Engineer: The site on this YfiR family protein mixes greasy helix surface with arginines and lysines, so a binder has to cover nonpolar side chains while accommodating the charges beside them. We start from a helical minibinder of 71 residues.

Target: MIDLAKRTFSRRISWLLLTTVIMVSLGVRANEFRDEDLKAVYLYRFAFLIDWKTLQPKSGRYEFCSDSDNEVSLRLKDVIAKKPEQAKFNDLVQRYETDLNCHIIYTAETSTQHITTLRTQFPDALIVGEGNEFTANGGMAAFVKMNNRVRPLINLGNLRGVAFSMRSQLLSISIIEEGDNA

Starting binder: DSKYQLEFFEKAKEKLENGDVDENEAFEMLDQLIVMEMQLEKDKEDSEEDEEIYQKLDKYIEQLVKILINQ

Analyst: All structures and outcomes here are computed predictions, with no experimental check. Each trial modifies the incumbent, the best design so far, and is compared with it. Replacements are always in the binder.

Engineer: The first trial is L30F, in helix 2, where Leu30 only grazes the target's Val41. What happens?

Analyst: Predicted binding is stronger, and this becomes the incumbent. The pose shifts, and Phe30 lies against the target's Leu38, Val41 and Tyr42, while the binder's Ile34 leaves Tyr42. The longer nonpolar side chain probably fills space that leucine leaves open.

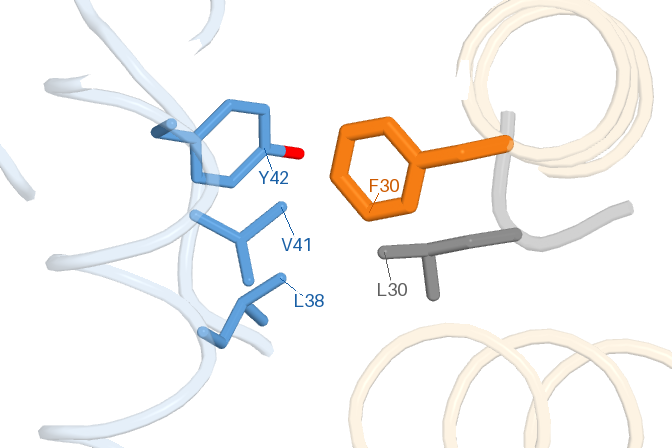
L30F beside Leu38, Val41 and Tyr42, with the old side chain gray, the new one orange and target residues blue. Each close-up shows one of several predicted models, with close polar atoms joined by dashes; the description keeps to bonds found in a majority of the models.

Engineer: What about E23L, M36F and I53Q? Glu23 forms a salt bridge with the target's Lys83; the others make no lasting contact.

Analyst: Predicted binding is about the same, so the incumbent stays. In a shifted pose, Leu23 rests against Lys83 and the other two remain uninvolved. That salt bridge seems dispensable.

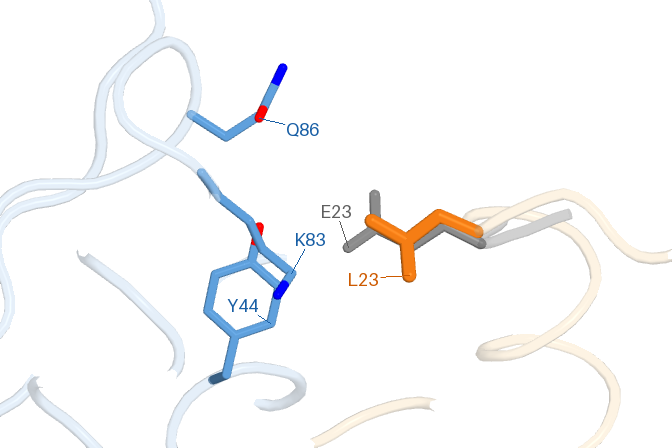
E23L with the target's Tyr44, Lys83 and Gln86.

Engineer: Now I34W, K56S and D58E. Ile34 touches the target's Ile173, Asp58 pairs with its Arg149, and Lys56 has no steady partner.

Analyst: Predicted binding is far weaker, and the set is dropped. Trp34 contacts the target's Leu38, Tyr42, Arg151 and Ile173, with a hydrogen bond to Tyr42. Glu58 keeps the salt bridge, but the binder's Met38 loses the target's Ser174. Tryptophan may crowd the interface despite its added contacts, though no replacement is isolated.

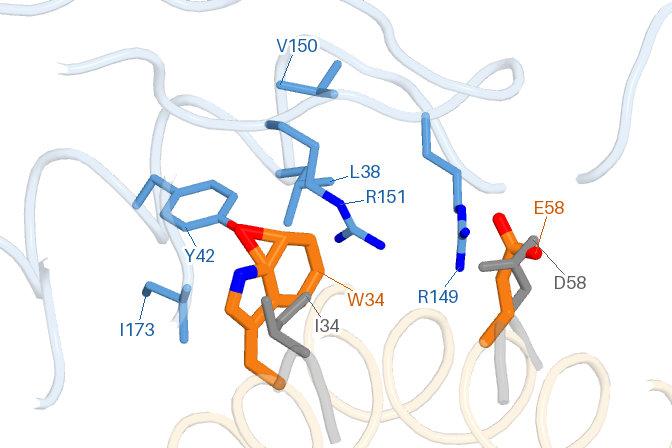
I34W and D58E among the target's Leu38, Tyr42, Arg149, Arg151 and Ile173.

Engineer: And S2D, E37Q and L40Q? Only Glu37 engages the target, through a salt bridge to Arg151.

Analyst: There is little change in predicted binding, and none is kept. Gln37 hydrogen-bonds to Arg151, so a neutral polar partner may suffice.

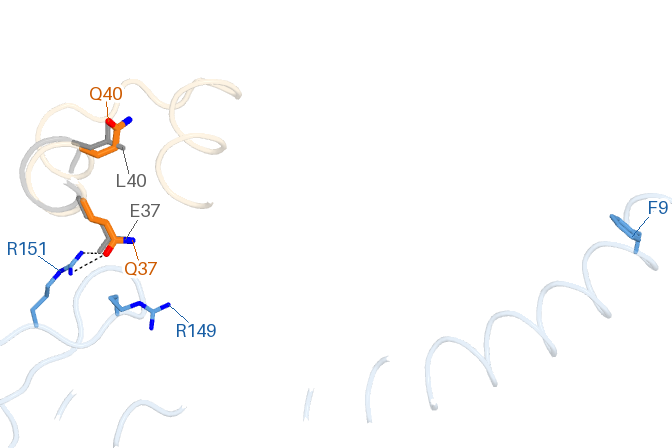
E37Q and L40Q with the target's Phe9, Arg149 and Arg151.

Engineer: Q5R alters a helix 1 residue with no regular target contact. Does it matter?

Analyst: Predicted binding holds level, and Gln5 stays. Arginine finds no steady partner either.

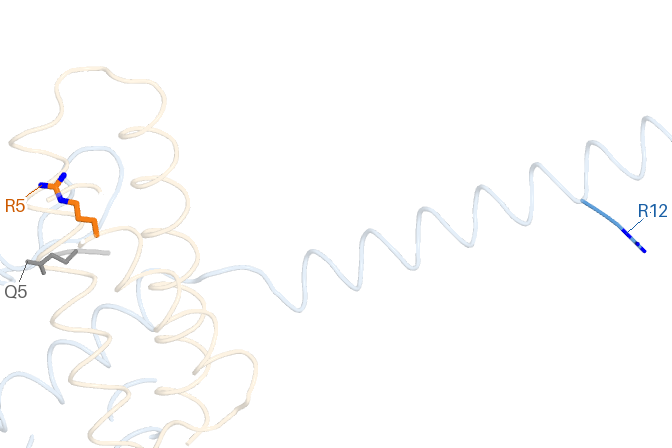
Q5R with the target's Arg12.

Engineer: What of M38K? In helix 2, Met38 sits against the target's Arg151, Ile173 and Ser174.

Analyst: The incumbent remains, with predicted binding essentially unchanged. Lys38 hydrogen-bonds to the target's backbone at Ser172 and Ser174, and the binder's Ile34 regains Tyr42. These gains may offset methionine's packing.

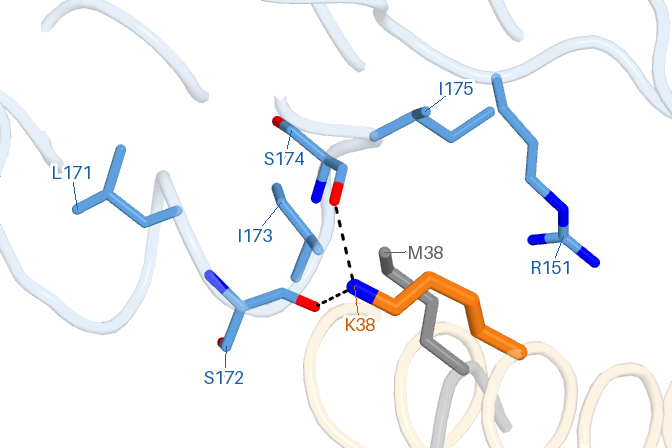
M38K near the target's Arg151, Ser172, Ile173 and Ser174.

Engineer: Take Q5M, K56I and Q71M. The terminal Gln71 brushes the target's Lys82; the others have no stable contact.

Analyst: Predicted binding is similar, so these are set aside. The pose moves, Met71 skims the target's Lys82 and Lys83, and the binder's Ile69 loses a backbone hydrogen bond to Lys82. None of the new side chains finds much to cover.

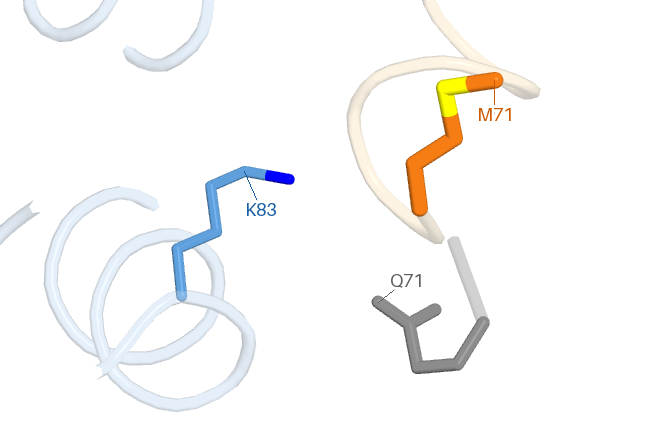
Q71M near the target's Lys83, with the old binder laid onto the new pose.

Engineer: How about S2F, E45R and E62A? Of these, only Glu62 in helix 3 meets the target, at Phe33.

Analyst: They leave predicted binding about where it is and are not retained. Ala62 touches the target's Asn31 and Phe33, and the binder's Gln71 gains a backbone hydrogen bond to Lys83. A small side chain appears adequate at 62.

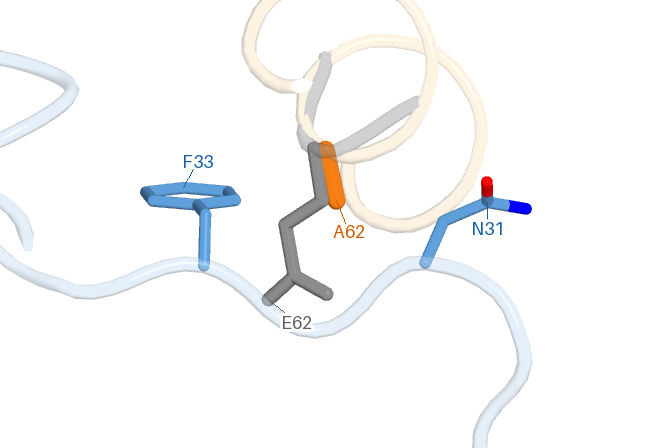
E62A beside the target's Asn31 and Phe33.

Engineer: Next come E45W, D58E and L68E. Glu45 is in a loop without steady contact, Asp58 pairs with the target's Arg149, and Leu68 leans on its Val41.

Analyst: The set gives weaker predicted binding and is discarded. Glu58 keeps its pairing, and Glu68 lies against Val41. The pose shifts: the binder's Phe27 leaves the target's Tyr44 for Phe48 and Leu49, and Glu23 stops packing against Lys83. Burying a carboxylate against valine is plausibly costly, but D58E also appears in the earlier setback and cannot be cleared.

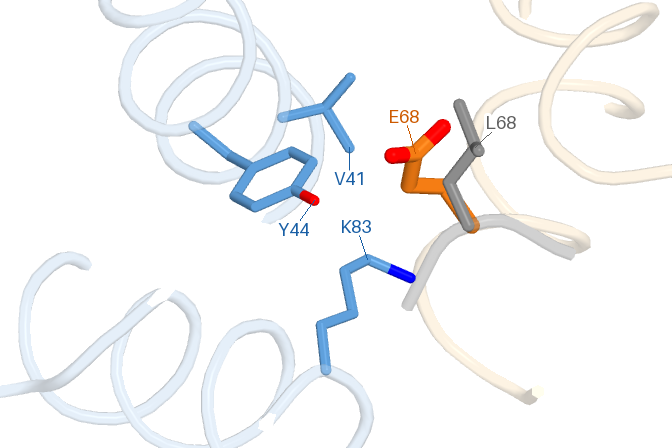
L68E with the target's Val41, Tyr44 and Lys83.

Engineer: Consider K11Y, D46L and I69M. Ile69, in helix 3, touches the target's Asp37 and Val79 and makes a backbone hydrogen bond to Lys82. The others have no consistent partner.

Analyst: Stronger binding is predicted, and all three enter the incumbent. Met69 keeps those contacts and adds the target's Val41 and Arg75, while the binder's Gln71 forms a backbone hydrogen bond to Lys83. Methionine's flexible reach is a likely contributor, since Tyr11 and Leu46 stay off the interface, but the credit cannot be divided.

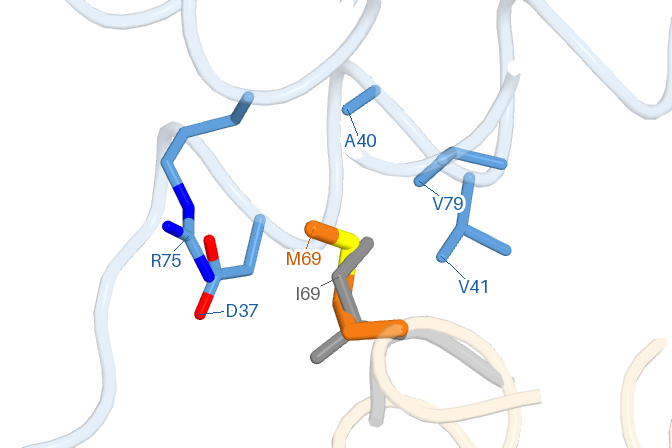
I69M among the target's Asp37, Ala40, Val41, Arg75 and Val79.

Engineer: Does M38K behave differently on this incumbent? Met38 still contacts the target's Arg151, Ile173 and Ser174.

Analyst: Again predicted binding hardly differs, and methionine stays. Lys38 makes the same backbone bonds while lying along Arg151 and Ile173. Its hydrocarbon stem probably stands in for methionine.

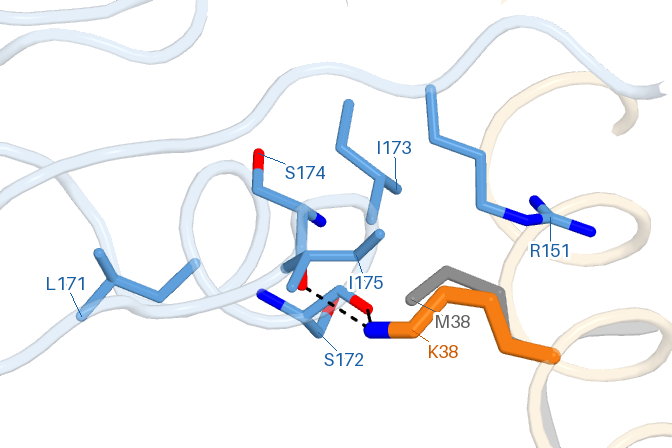
M38K on the updated binder, with the target's Arg151, Ser172, Ile173 and Ser174.

Engineer: What about F9I, D58S and Q71M? Phe9 has no steady contact, Asp58 pairs with the target's Arg149, and Gln71 makes a backbone bond to its Lys83.

Analyst: Predicted binding is comparable, and the incumbent stands. Ser58 hydrogen-bonds to Arg149, Met71 only brushes the target's Lys82 and Lys83, and the binder's Lys66 reaches Phe33. Charge seems optional at 58.

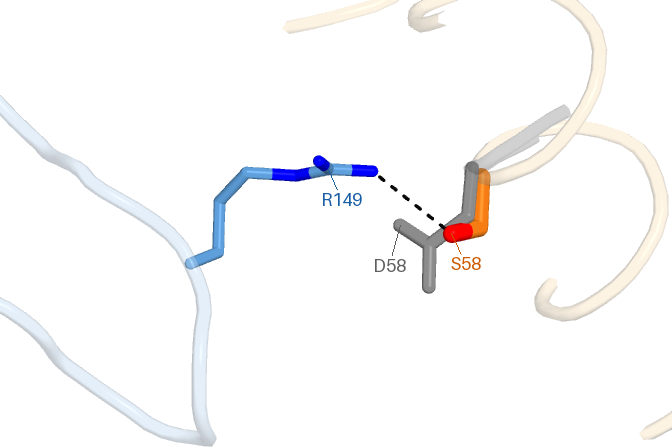
D58S beside the target's Arg149.

Engineer: And F30M, where Phe30 covers the target's Leu38, Val41 and Tyr42?

Analyst: No clear change in predicted binding follows, so phenylalanine stays. Met30 touches only Val41, but the binder's Phe27 picks up Val41 and Ile34 picks up Tyr42, while Asp31 stops packing against the target's Gln169. Neighbors may compensate, and a ring is apparently not essential.

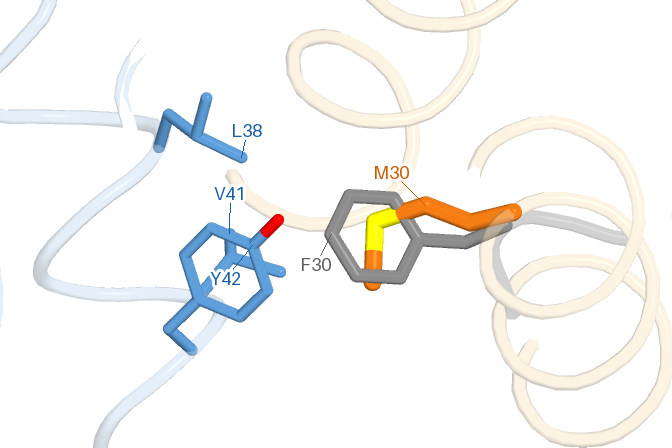
F30M against the target's Leu38, Val41 and Tyr42.

Engineer: E51L changes a helix 3 residue that does not engage the target. Any effect?

Analyst: Predicted binding stays much the same, and it is not adopted. Leu51 also lacks a partner, though the binder's Val35 gains the target's Ile173.

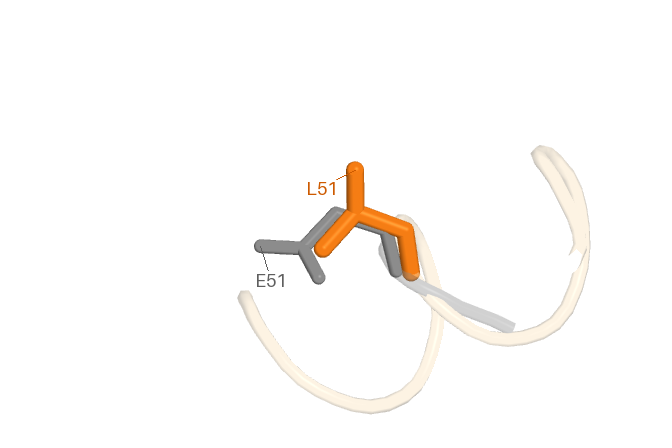
E51L, with no target residue close enough to draw.

Engineer: And N70E, where Asn70 just reaches the target's Lys82?

Analyst: It ties in predicted binding, so Asn70 remains. Glu70 only grazes that lysine, and no salt bridge forms.

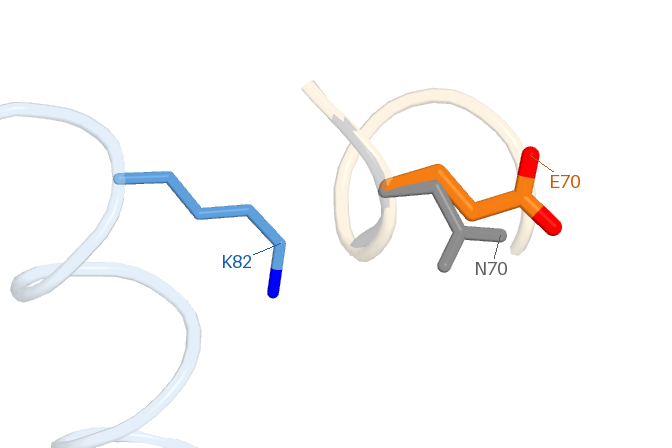
N70E near the target's Lys82.

Engineer: Now F30Y, E37Q and Q71N. Phe30 covers the target's Leu38, Val41 and Tyr42, Glu37 pairs with Arg151, and Gln71 makes a backbone bond to Lys83.

Analyst: Predicted binding is much weaker, and the incumbent is kept. Tyr30 and Asn71 preserve their contacts, while Gln37 hydrogen-bonds to Arg151 and touches the target's Arg149, so contacts alone do not explain the drop. Earlier sets tolerate E37Q and a change at 71, which casts suspicion on burying tyrosine's hydroxyl. That remains an inference.

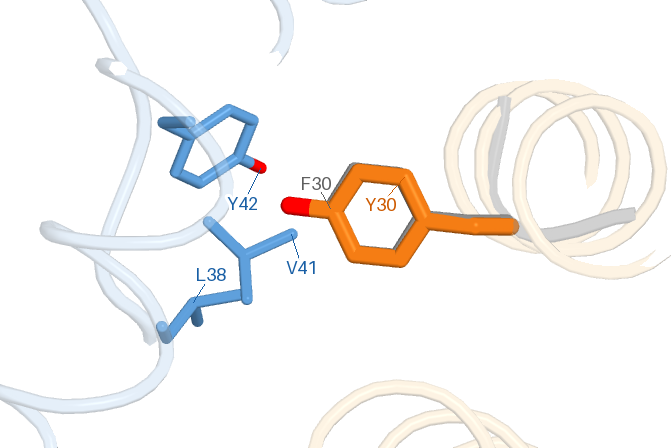
F30Y against the target's Leu38, Val41 and Tyr42.

Engineer: What does E62V do? Glu62 now touches the target's Phe33 and forms a salt bridge with Arg149.

Analyst: Predicted binding is roughly equal, and glutamate stays. Val62 has no steady contact, while the binder's Val35 gains the target's Ile173. The contacts at 62 seem to contribute little.

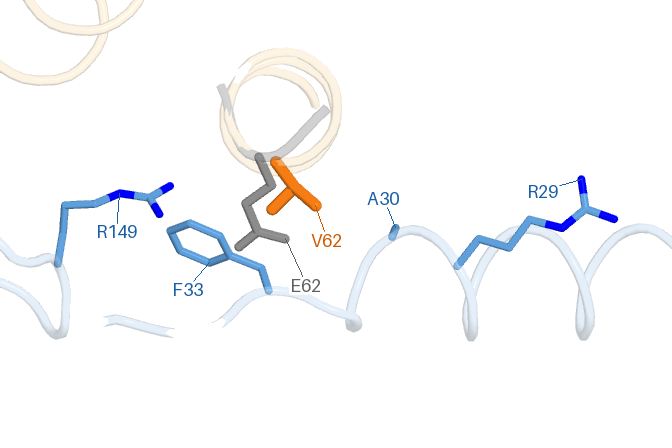
E62V with the target's Arg29, Ala30, Phe33 and Arg149.

Engineer: Which design is best overall?

Analyst: The one carrying K11Y, L30F, D46L and I69M. Its modelled interface is confident, and its predicted binding is stronger than the starting binder's.

Final binder: DSKYQLEFFEYAKEKLENGDVDENEAFEMFDQLIVMEMQLEKDKELSEEDEEIYQKLDKYIEQLVKILMNQ

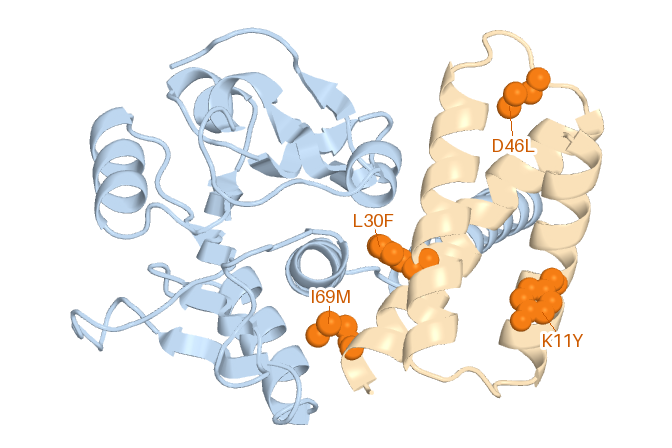
The final complex, with the target pale blue, the binder pale orange and side chains that differ from the start as orange spheres.

Engineer: So what does this target want from a binder?

Analyst: The predictions favor nonpolar side chains from helices 2 and 3 over the target's Leu38, Val41, Tyr42 and Val79: phenylalanine or methionine at binder position 30, leucine at 68 and methionine at 69. The binder's Phe27, Asp31, Glu41 and Val65 also carry the interface, with the acids pairing with the target's Arg45 and Arg151, but they are never varied.

Near the target's Ile173, the predictions favor keeping isoleucine at binder position 34 and a long, flexible methionine or lysine at 38. Positions 37 and 58 face arginines and accept neutral hydrogen-bonding partners as well as their original acids, while 23 and 62 are permissive.

Treat tryptophan at 34, tyrosine at 30 and glutamate at 58 or 68 as risks, remembering that each appears only alongside other replacements. Extra contacts alone do not ensure stronger predicted binding.